Scientist: This site on tRNA (guanine-N(7)-)-methyltransferase from an Acidobacteriota bacterium mixes a largely nonpolar helix face with acidic residues and nearby arginines. How does a nanobody cover such a surface while accommodating both kinds of charge?

The target sequence is MISRQRTGHRAVTCSQGFCEARLNDLSAGQGVDSLFPIRRPLELEIGCGKGRFIIRSAVAYPDRNFLAVEVARRFHNIALRRANSRQLANLRLLCTDAKFLIRHVLADASLRAVHILFPDPWPKTRHKKRRMLQPDLLHALLRVLEDDGCLHIATDHQEYWEAILVAVAGVPELVRMSRFTLDDRLPVGELGHTNYEVKYRRTGRVINQGTWRRRGRKEKPGEGDSPGR

The starting nanobody is QVQLVESGGGLAQAGGSLRLSCAASGRTSSIDAMAWFRQPPGKEREFVAAGTWSMSYTYYADSVKGRFTISRDNAKNTVYLQMNSLKPEDTAVYYCAAILSTPPPGSDDSRYWGQGTQVTVSS

In silico complex, binder last:
Amino acid sequence: MISRQRTGHRAVTCSQGFCEARLNDLSAGQGVDSLFPIRRPLELEIGCGKGRFIIRSAVAYPDRNFLAVEVARRFHNIALRRANSRQLANLRLLCTDAKFLIRHVLADASLRAVHILFPDPWPKTRHKKRRMLQPDLLHALLRVLEDDGCLHIATDHQEYWEAILVAVAGVPELVRMSRFTLDDRLPVGELGHTNYEVKYRRTGRVINQGTWRRRGRKEKPGEGDSPGR
Amino acid sequence: QVQLVESGGGLAQAGGSLRLSCAASGRTSSIDAMAWFRQPPGKEREFVAAGTWSMSYTYYADSVKGRFTISRDNAKNTVYLQMNSLKPEDTAVYYCAAILSTPPPGSDDSRYWGQGTQVTVSS
Repeated sequence: MISRQRTGHRAVTCSQGFCEARLNDLSAGQGVDSLFPIRRPLELEIGCGKGRFIIRSAVAYPDRNFLAVEVARRFHNIALRRANSRQLANLRLLCTDAKFLIRHVLADASLRAVHILFPDPWPKTRHKKRRMLQPDLLHALLRVLEDDGCLHIATDHQEYWEAILVAVAGVPELVRMSRFTLDDRLPVGELGHTNYEVKYRRTGRVINQGTWRRRGRKEKPGEGDSPGR
Repeated sequence: QVQLVESGGGLAQAGGSLRLSCAASGRTSSIDAMAWFRQPPGKEREFVAAGTWSMSYTYYADSVKGRFTISRDNAKNTVYLQMNSLKPEDTAVYYCAAILSTPPPGSDDSRYWGQGTQVTVSS
């Protein structure tokens, strides 16, 4: 049945030109696909900040759906204002905890890609437990990524990058790709810079970045041999 | 190309110790991280421990934390897994893995595996 439910409490379902999503609608058993008028390959950005990357992505790829999560209300509201000014039917923004979304709301194998761009580095030793990119998140992402789905990570914090490499090393289902495919999706020089990437180019800081493919669920062990000799 | 040769496996009694070695050769300058995995009988391969090439960061599975230590000899391209307080459930084929910063040309995988070494812990 496709008919709308009549309720005074449903604020966001198939919102036309209004990109806000609400956790309550998702908690009521609605799948995230119901947020979009057309089912398409779905990509997630964790910590979208003011929304520059995810809004540009939704404009550039109308054949995909985009979901962004940001825990900071102030940044979420800015991203939402920017997104609504473009009336993007393929973009929805949530203000909630990303781990809750991934563990309890997103369905198995529902994401084509996940983007984690310039996450907070929490440099003090006692604060490193607050870091988003930990093994527990990586394992949770394995459930929600589709076969051959990709995880894209970028950071300008060298020490955090080393911690990320160790965390991913423990997850053999994530295969490091030979190129950073985010650059391929965001044309340099015309459209596709993140807020952090624009800042980096002005300051000259080095960006560490990588793309990992989720190994297919039926893909057999024994990978890692090089076709060399 | 990177080649990995594990050694040091064998039979141990519960409460005993073993030290596994993983000698890396070839294009080791591309290694970002080293890891140990194990495959218990009848089970899938599972994570044990990992470290950056410098060992500035290490991470352990909860089941081995406090008992196993990953390390590297700074003068050699050899990574170790020191296994203390061994339990029968540690019985497995242990694999060393090298994770390169990029896949080699003609490959879509940056992870290299050794052939494995058997560890058997009797009660």

Colleague: Every structure and binding outcome here comes from computation, not experiment. Numbering runs sequentially along each chain, with no antibody scheme. Initially, the binder's CDR2 meets target E159, E162, A163, V166 and P135, and its framework F37 and F47 cover target G170. CDR3 reaches from target A169 to V175 through S178, and pairs with target R215.

Scientist: The first candidate is S110R, in the binder's CDR3. Does it do anything to predicted binding?

Colleague: Yes, it weakens it greatly. Binder S110 only grazes target R176, and with arginine there the complex cannot be modelled reliably. A long cation beside another arginine may bring both crowding and repulsion. We keep the starting design.

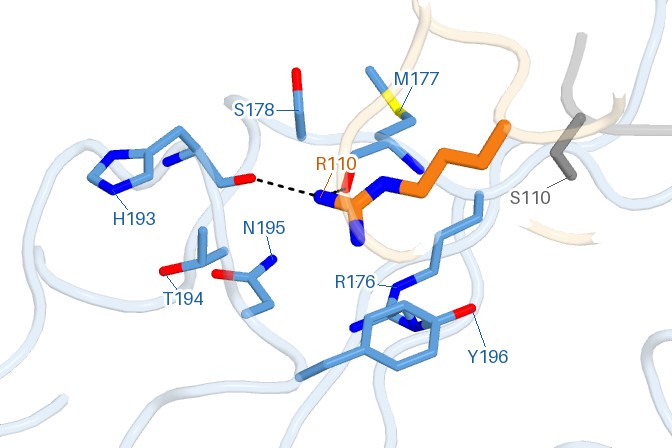
S110R near target R176, M177 and S178, with the old side chain gray, the new one orange and target residues blue. Each close-up shows one of several predicted models, with close polar atoms joined by dashes; the discussion ignores those that don't recur across predictions.

Scientist: Is predicted binding lower or higher after P103Y, also in CDR3?

Colleague: Much lower. Binder P103 rests against target M177 and S178, whereas the tyrosine version finds no dependable placement. Proline offers a compact surface and restrains the loop, and tyrosine probably sacrifices both.

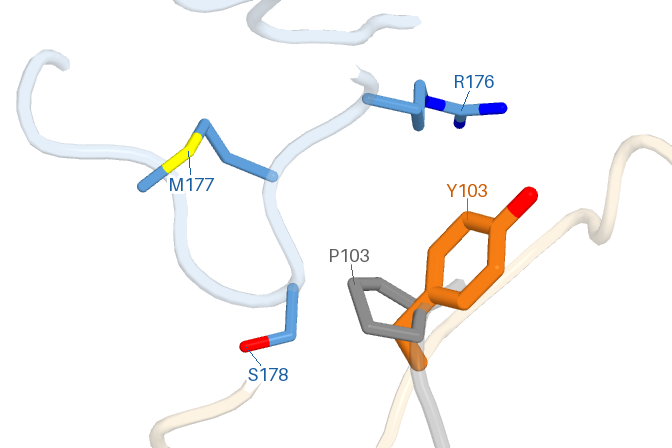
P103Y beside target R176, M177 and S178.

Scientist: Is complex formation favoured or disfavoured by G51N in CDR2 together with Y112E in CDR3?

Colleague: Strongly disfavoured, in the prediction. Binder G51 has only slight contact with target V166, as does binder Y112 with target S226. After both mutations the binding arrangement is uncertain, and I cannot divide the blame. The starting design stays.

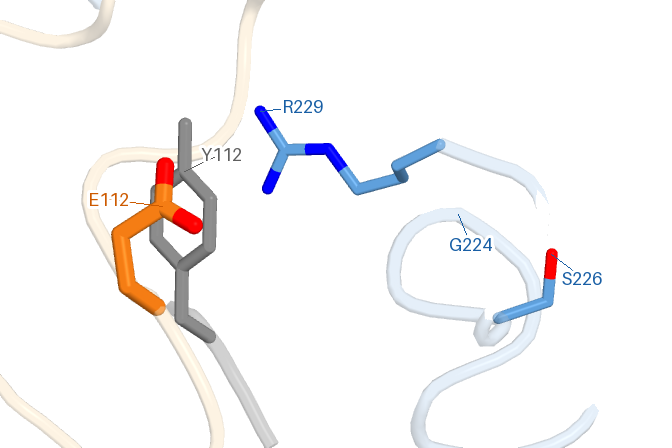
Y112E with target G224, S226 and R229.

Scientist: Does R111T, in CDR3, change binding at all?

Colleague: Yes, it is predicted to strengthen it greatly. Binder R111 hydrogen-bonds to the backbone of target V168 and A169 and lies against A169 and P172, while threonine makes no lasting contact. But the nanobody repositions. Binder S101 gives up its backbone hydrogen bond to target R176, and binder S110 now bonds to that residue's backbone. Binder Y59 gains contact with target V166, and binder T102 with target S178. I infer that the long arginine holds the partners away from a better fit. This becomes the best design so far.

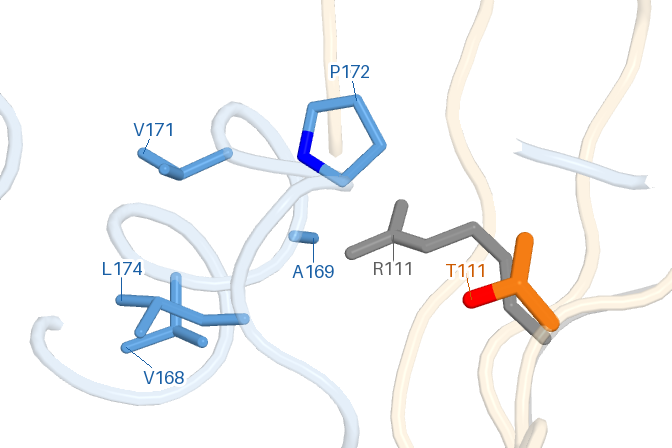
R111T near target V168, A169 and P172.

Scientist: On that design, is binding lower or higher after T52E in CDR2?

Colleague: The prediction is far lower. Binder T52 sits against target E162 and V166, and glutamate leaves the complex without a credible model. It would plausibly put negative charge next to an acid while removing a methyl group suited to valine.

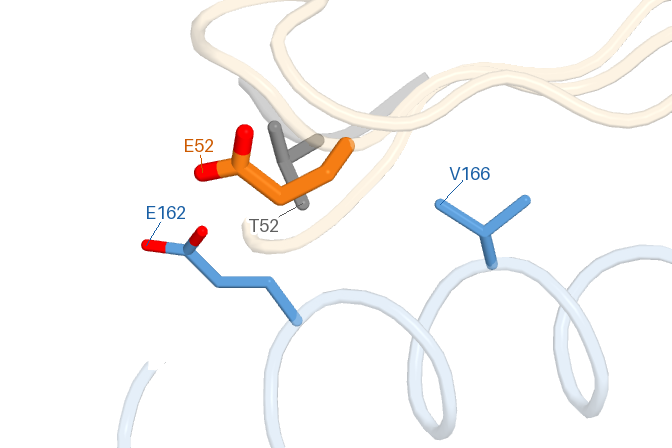
T52E beside target E162 and V166.

Scientist: Do S101D and S110Q together, both in CDR3, favour or disfavour the complex?

Colleague: They are predicted to disfavour it heavily. Binder S101 just brushes target R176 and M177, while binder S110 nestles against R176 and bonds to its backbone. The double mutant has no well-defined docking position. Glutamine may be too long for that close approach, but the aspartate could also be responsible.

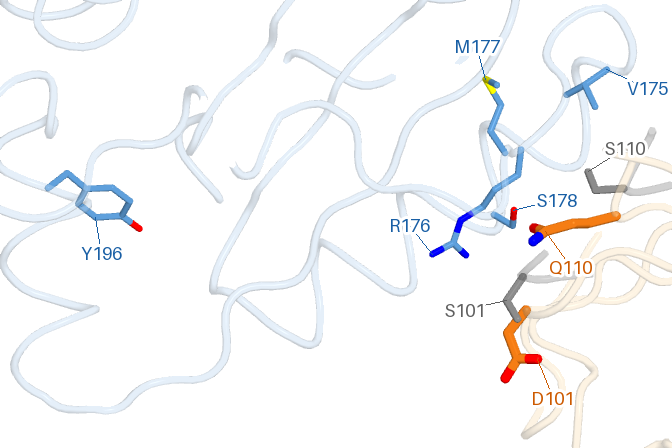
S110Q and S101D near target V175, R176, M177 and S178.

Scientist: Does G51F, in CDR2, affect predicted binding?

Colleague: Yes, it weakens it. Phenylalanine at binder position 51 hardly reaches target V166, just like glycine, so the ring adds little interface. The nanobody shifts and binder Y57 gains a hydrogen bond to target E159, which apparently does not compensate.

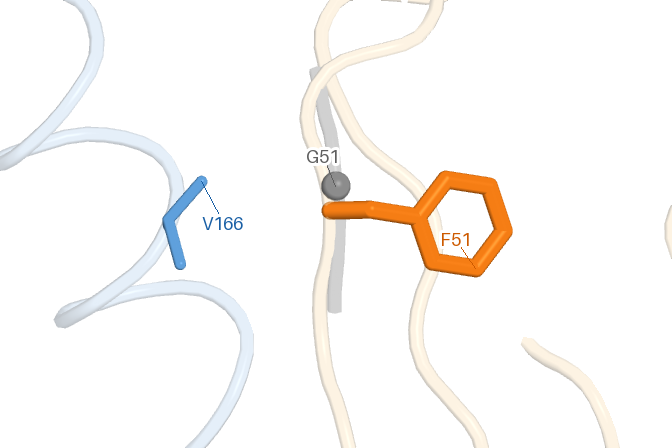
G51F near target V166.

Scientist: Is binding lower or higher after L100I, in CDR3?

Colleague: Lower, as modelled. Either side chain only skims target R176. Binder Y57 gains a hydrogen bond to target E159, but binder T102 loses contact with target S178. Branching closer to the backbone might alter the loop's shape.

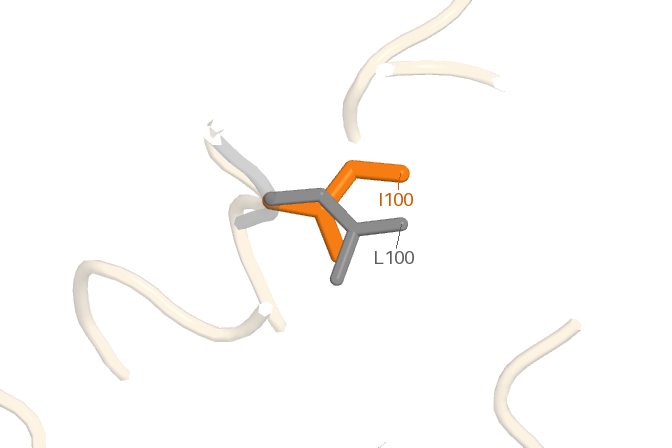
L100I, with no target residue close enough to be drawn.

Scientist: And is complex formation favoured or disfavoured by L100V?

Colleague: It is predicted to be disfavoured. Valine keeps the same marginal contact with target R176, and binder T102 again parts from target S178. That suggests an indirect effect through the loop. The R111T design remains the best so far.

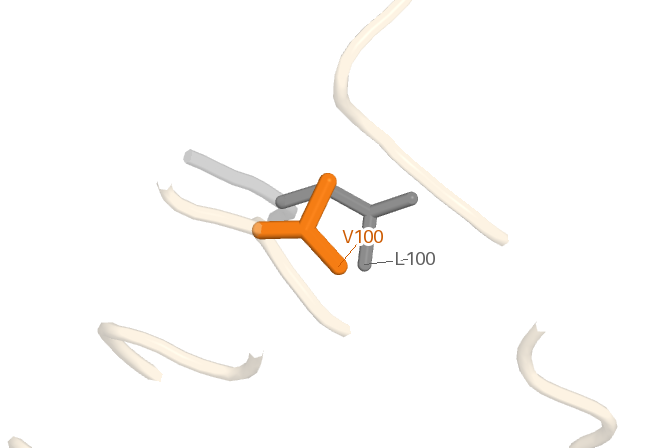
L100V, with no target residue near enough to appear.

Scientist: Does S110L, in CDR3, do anything to binding?

Colleague: Yes, it sharply weakens predicted binding. Binder S110 fits against target R176 and hydrogen-bonds to its backbone, but with leucine no trustworthy arrangement emerges. Leucine is uncharged, so repulsion cannot be the whole story here. Arginine, leucine and the glutamine in the double mutant are all larger than serine, which suggests limited room.

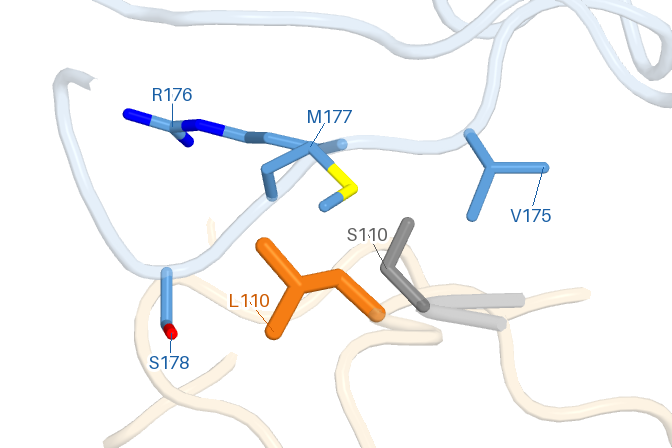
S110L beside target V175, R176, M177 and S178.

Scientist: Is predicted binding lower or higher after D109E, in CDR3?

Colleague: Higher. Both acids form a salt bridge with target R215. Binder framework residue W113 gains contact with target P172, although binder T102 loses target S178, so that loss is not always decisive. The extra methylene may preserve the charge pair while letting neighbours settle. D109E joins R111T in the best design so far.

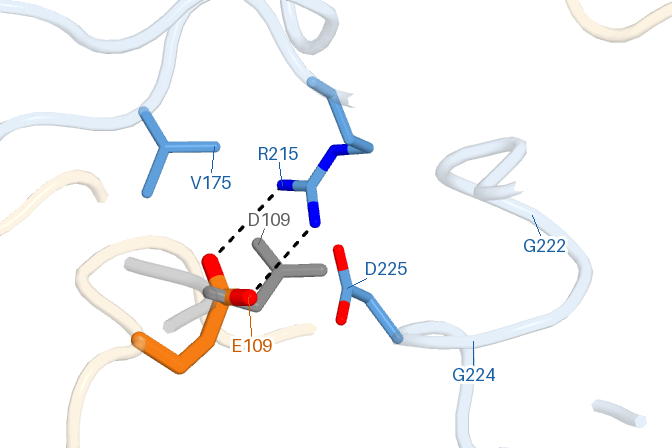
D109E with target V175, R215 and D225.

Scientist: Does G51S, in CDR2, favour or disfavour that complex?

Colleague: It strongly disfavours it, by prediction. Serine, like glycine, scarcely meets target V166, so the contacts do not explain the drop. Since both small and large replacements fare poorly, binder position 51 may need glycine's backbone freedom.

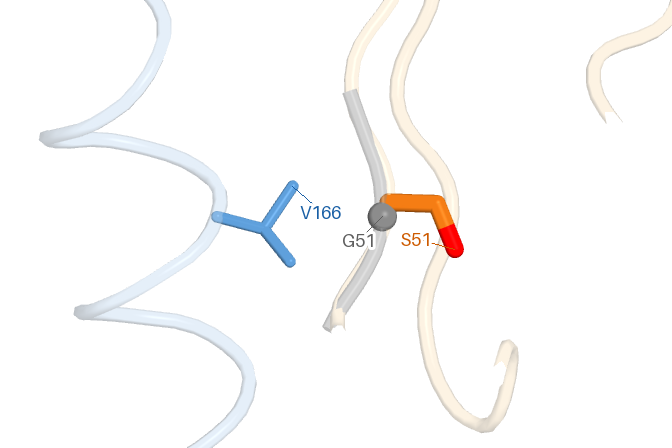
G51S near target V166.

Scientist: Does L100D, in CDR3, make any difference to binding?

Colleague: Yes, it is expected to weaken it. Aspartate remains on the fringe of target R176, as leucine is, and forms no salt bridge. Binder D108 gains a backbone hydrogen bond to target R213, yet the design still falls behind. With isoleucine and valine also worse, leucine may be supporting the loop itself, so it stays.

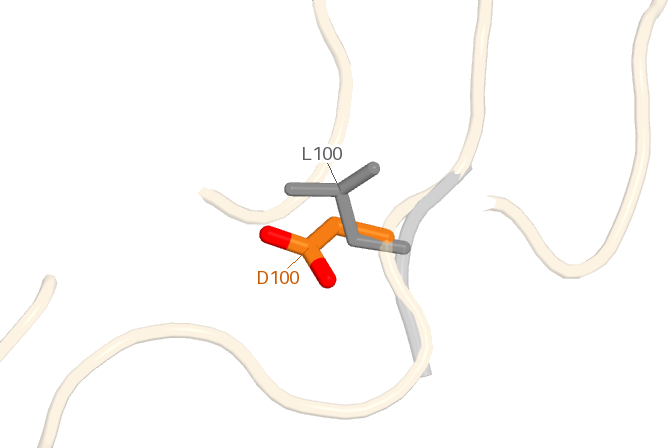
L100D, with no target residue within drawing range.

Scientist: Is binding lower or higher after Y57S in CDR2 combined with T102R in CDR3?

Colleague: Higher, in the prediction. Binder Y57 lies across target E159, E162 and V166, while serine keeps only E162. Binder T102 is in faint contact with target R176 and S178, whereas arginine settles against S178. Binder W113 also loses a contact with target P227. Less bulk at the helix or more reach toward S178 could help, but neither mutation is tested alone. Both enter the best design so far.

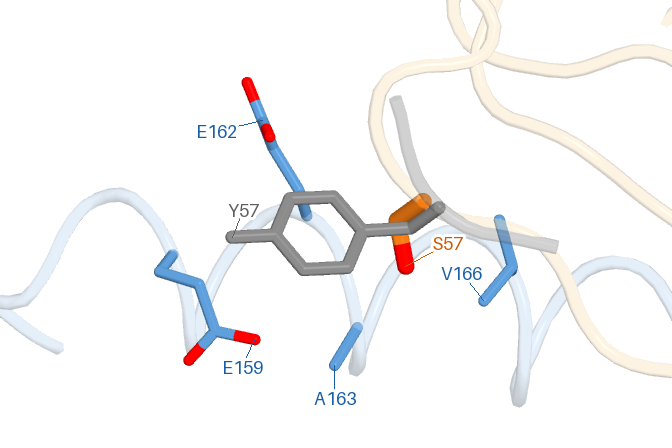
Y57S near target E159, E162, A163 and V166.

Scientist: Is complex formation favoured or disfavoured by S101R, in CDR3?

Colleague: Neither; predicted formation is essentially unaffected. Binder S101 lightly touches target R176 and M177. The arginine version makes a backbone hydrogen bond to R176, and binder Y95 and W113 pick up target P227. Those additions bring no net benefit, so we keep serine.

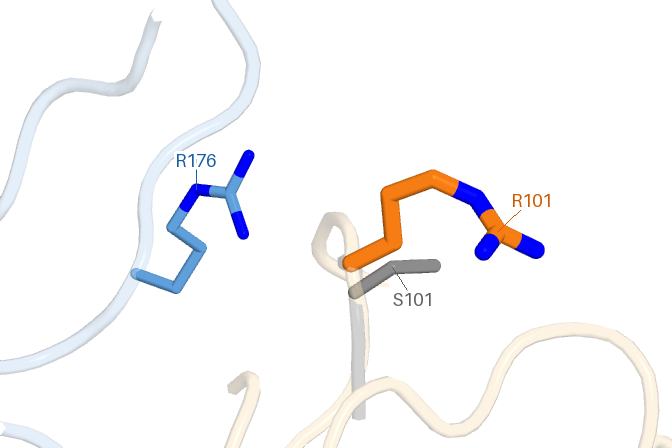
S101R beside target R176.

Scientist: Do Y59R in CDR2 and D108N in CDR3 together do anything to binding?

Colleague: Not really, the pair is predicted to be neutral. Arginine keeps binder Y59's contacts with target P135 and V166, adds A167, and hydrogen-bonds to the backbone of V166 and A167. Binder position 108 stays peripheral to target V175 and R213 with either residue. Meanwhile, binder T52 loses target V166, and binder E109 comes near the like charge of target E219. Gains and costs may cancel, and neither mutation is carried forward.

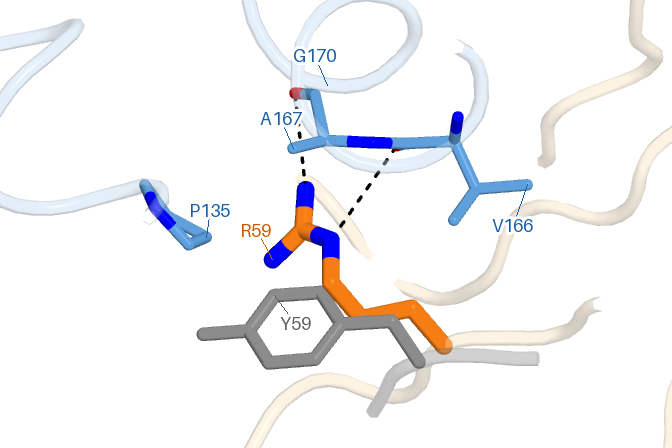
Y59R with target P135, V166, A167 and G170.

Scientist: Which design is best overall?

Colleague: The one carrying Y57S, T102R, D109E and R111T. Its predicted binding is far better than the start's, and its interface is modelled with confidence.

Its sequence is QVQLVESGGGLAQAGGSLRLSCAASGRTSSIDAMAWFRQPPGKEREFVAAGTWSMSSTYYADSVKGRFTISRDNAKNTVYLQMNSLKPEDTAVYYCAAILSRPPPGSDESTYWGQGTQVTVSS

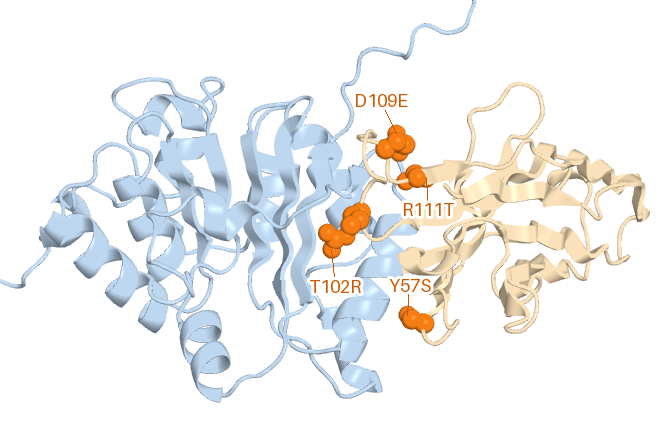
The whole final complex, with the target pale blue, the binder pale orange and side chains that differ from the start as orange spheres.

Scientist: So what does this target want from a binder?

Colleague: The predictions favour nonpolar cover over the helix and its adjoining loop. Binder F37 and F47 cover target G170, I99 meets target A169, F37 and W113 meet target P172, and Y59 spans target P135 and V166. Around target E162 they favour small hydroxyl residues: binder T52 and S57 sit against it, and S56 hydrogen-bonds to it.

Acids pair with the target's arginines, binder E109 with R215 and binder D32 with R176. Along target R176 to S178, the preferred arrangement has little S110 bonding to the backbone, compact P103, and R102 against S178, though that arginine's benefit is known only alongside Y57S. At binder position 111, short threonine is much preferred to arginine.

The predictions argue against bulk at binder position 110, tyrosine at 103, glutamate at 52, and replacing G51 or L100, even though those two hardly meet the target. They reward the fit of the whole interface, which an added hydrogen bond does not necessarily improve.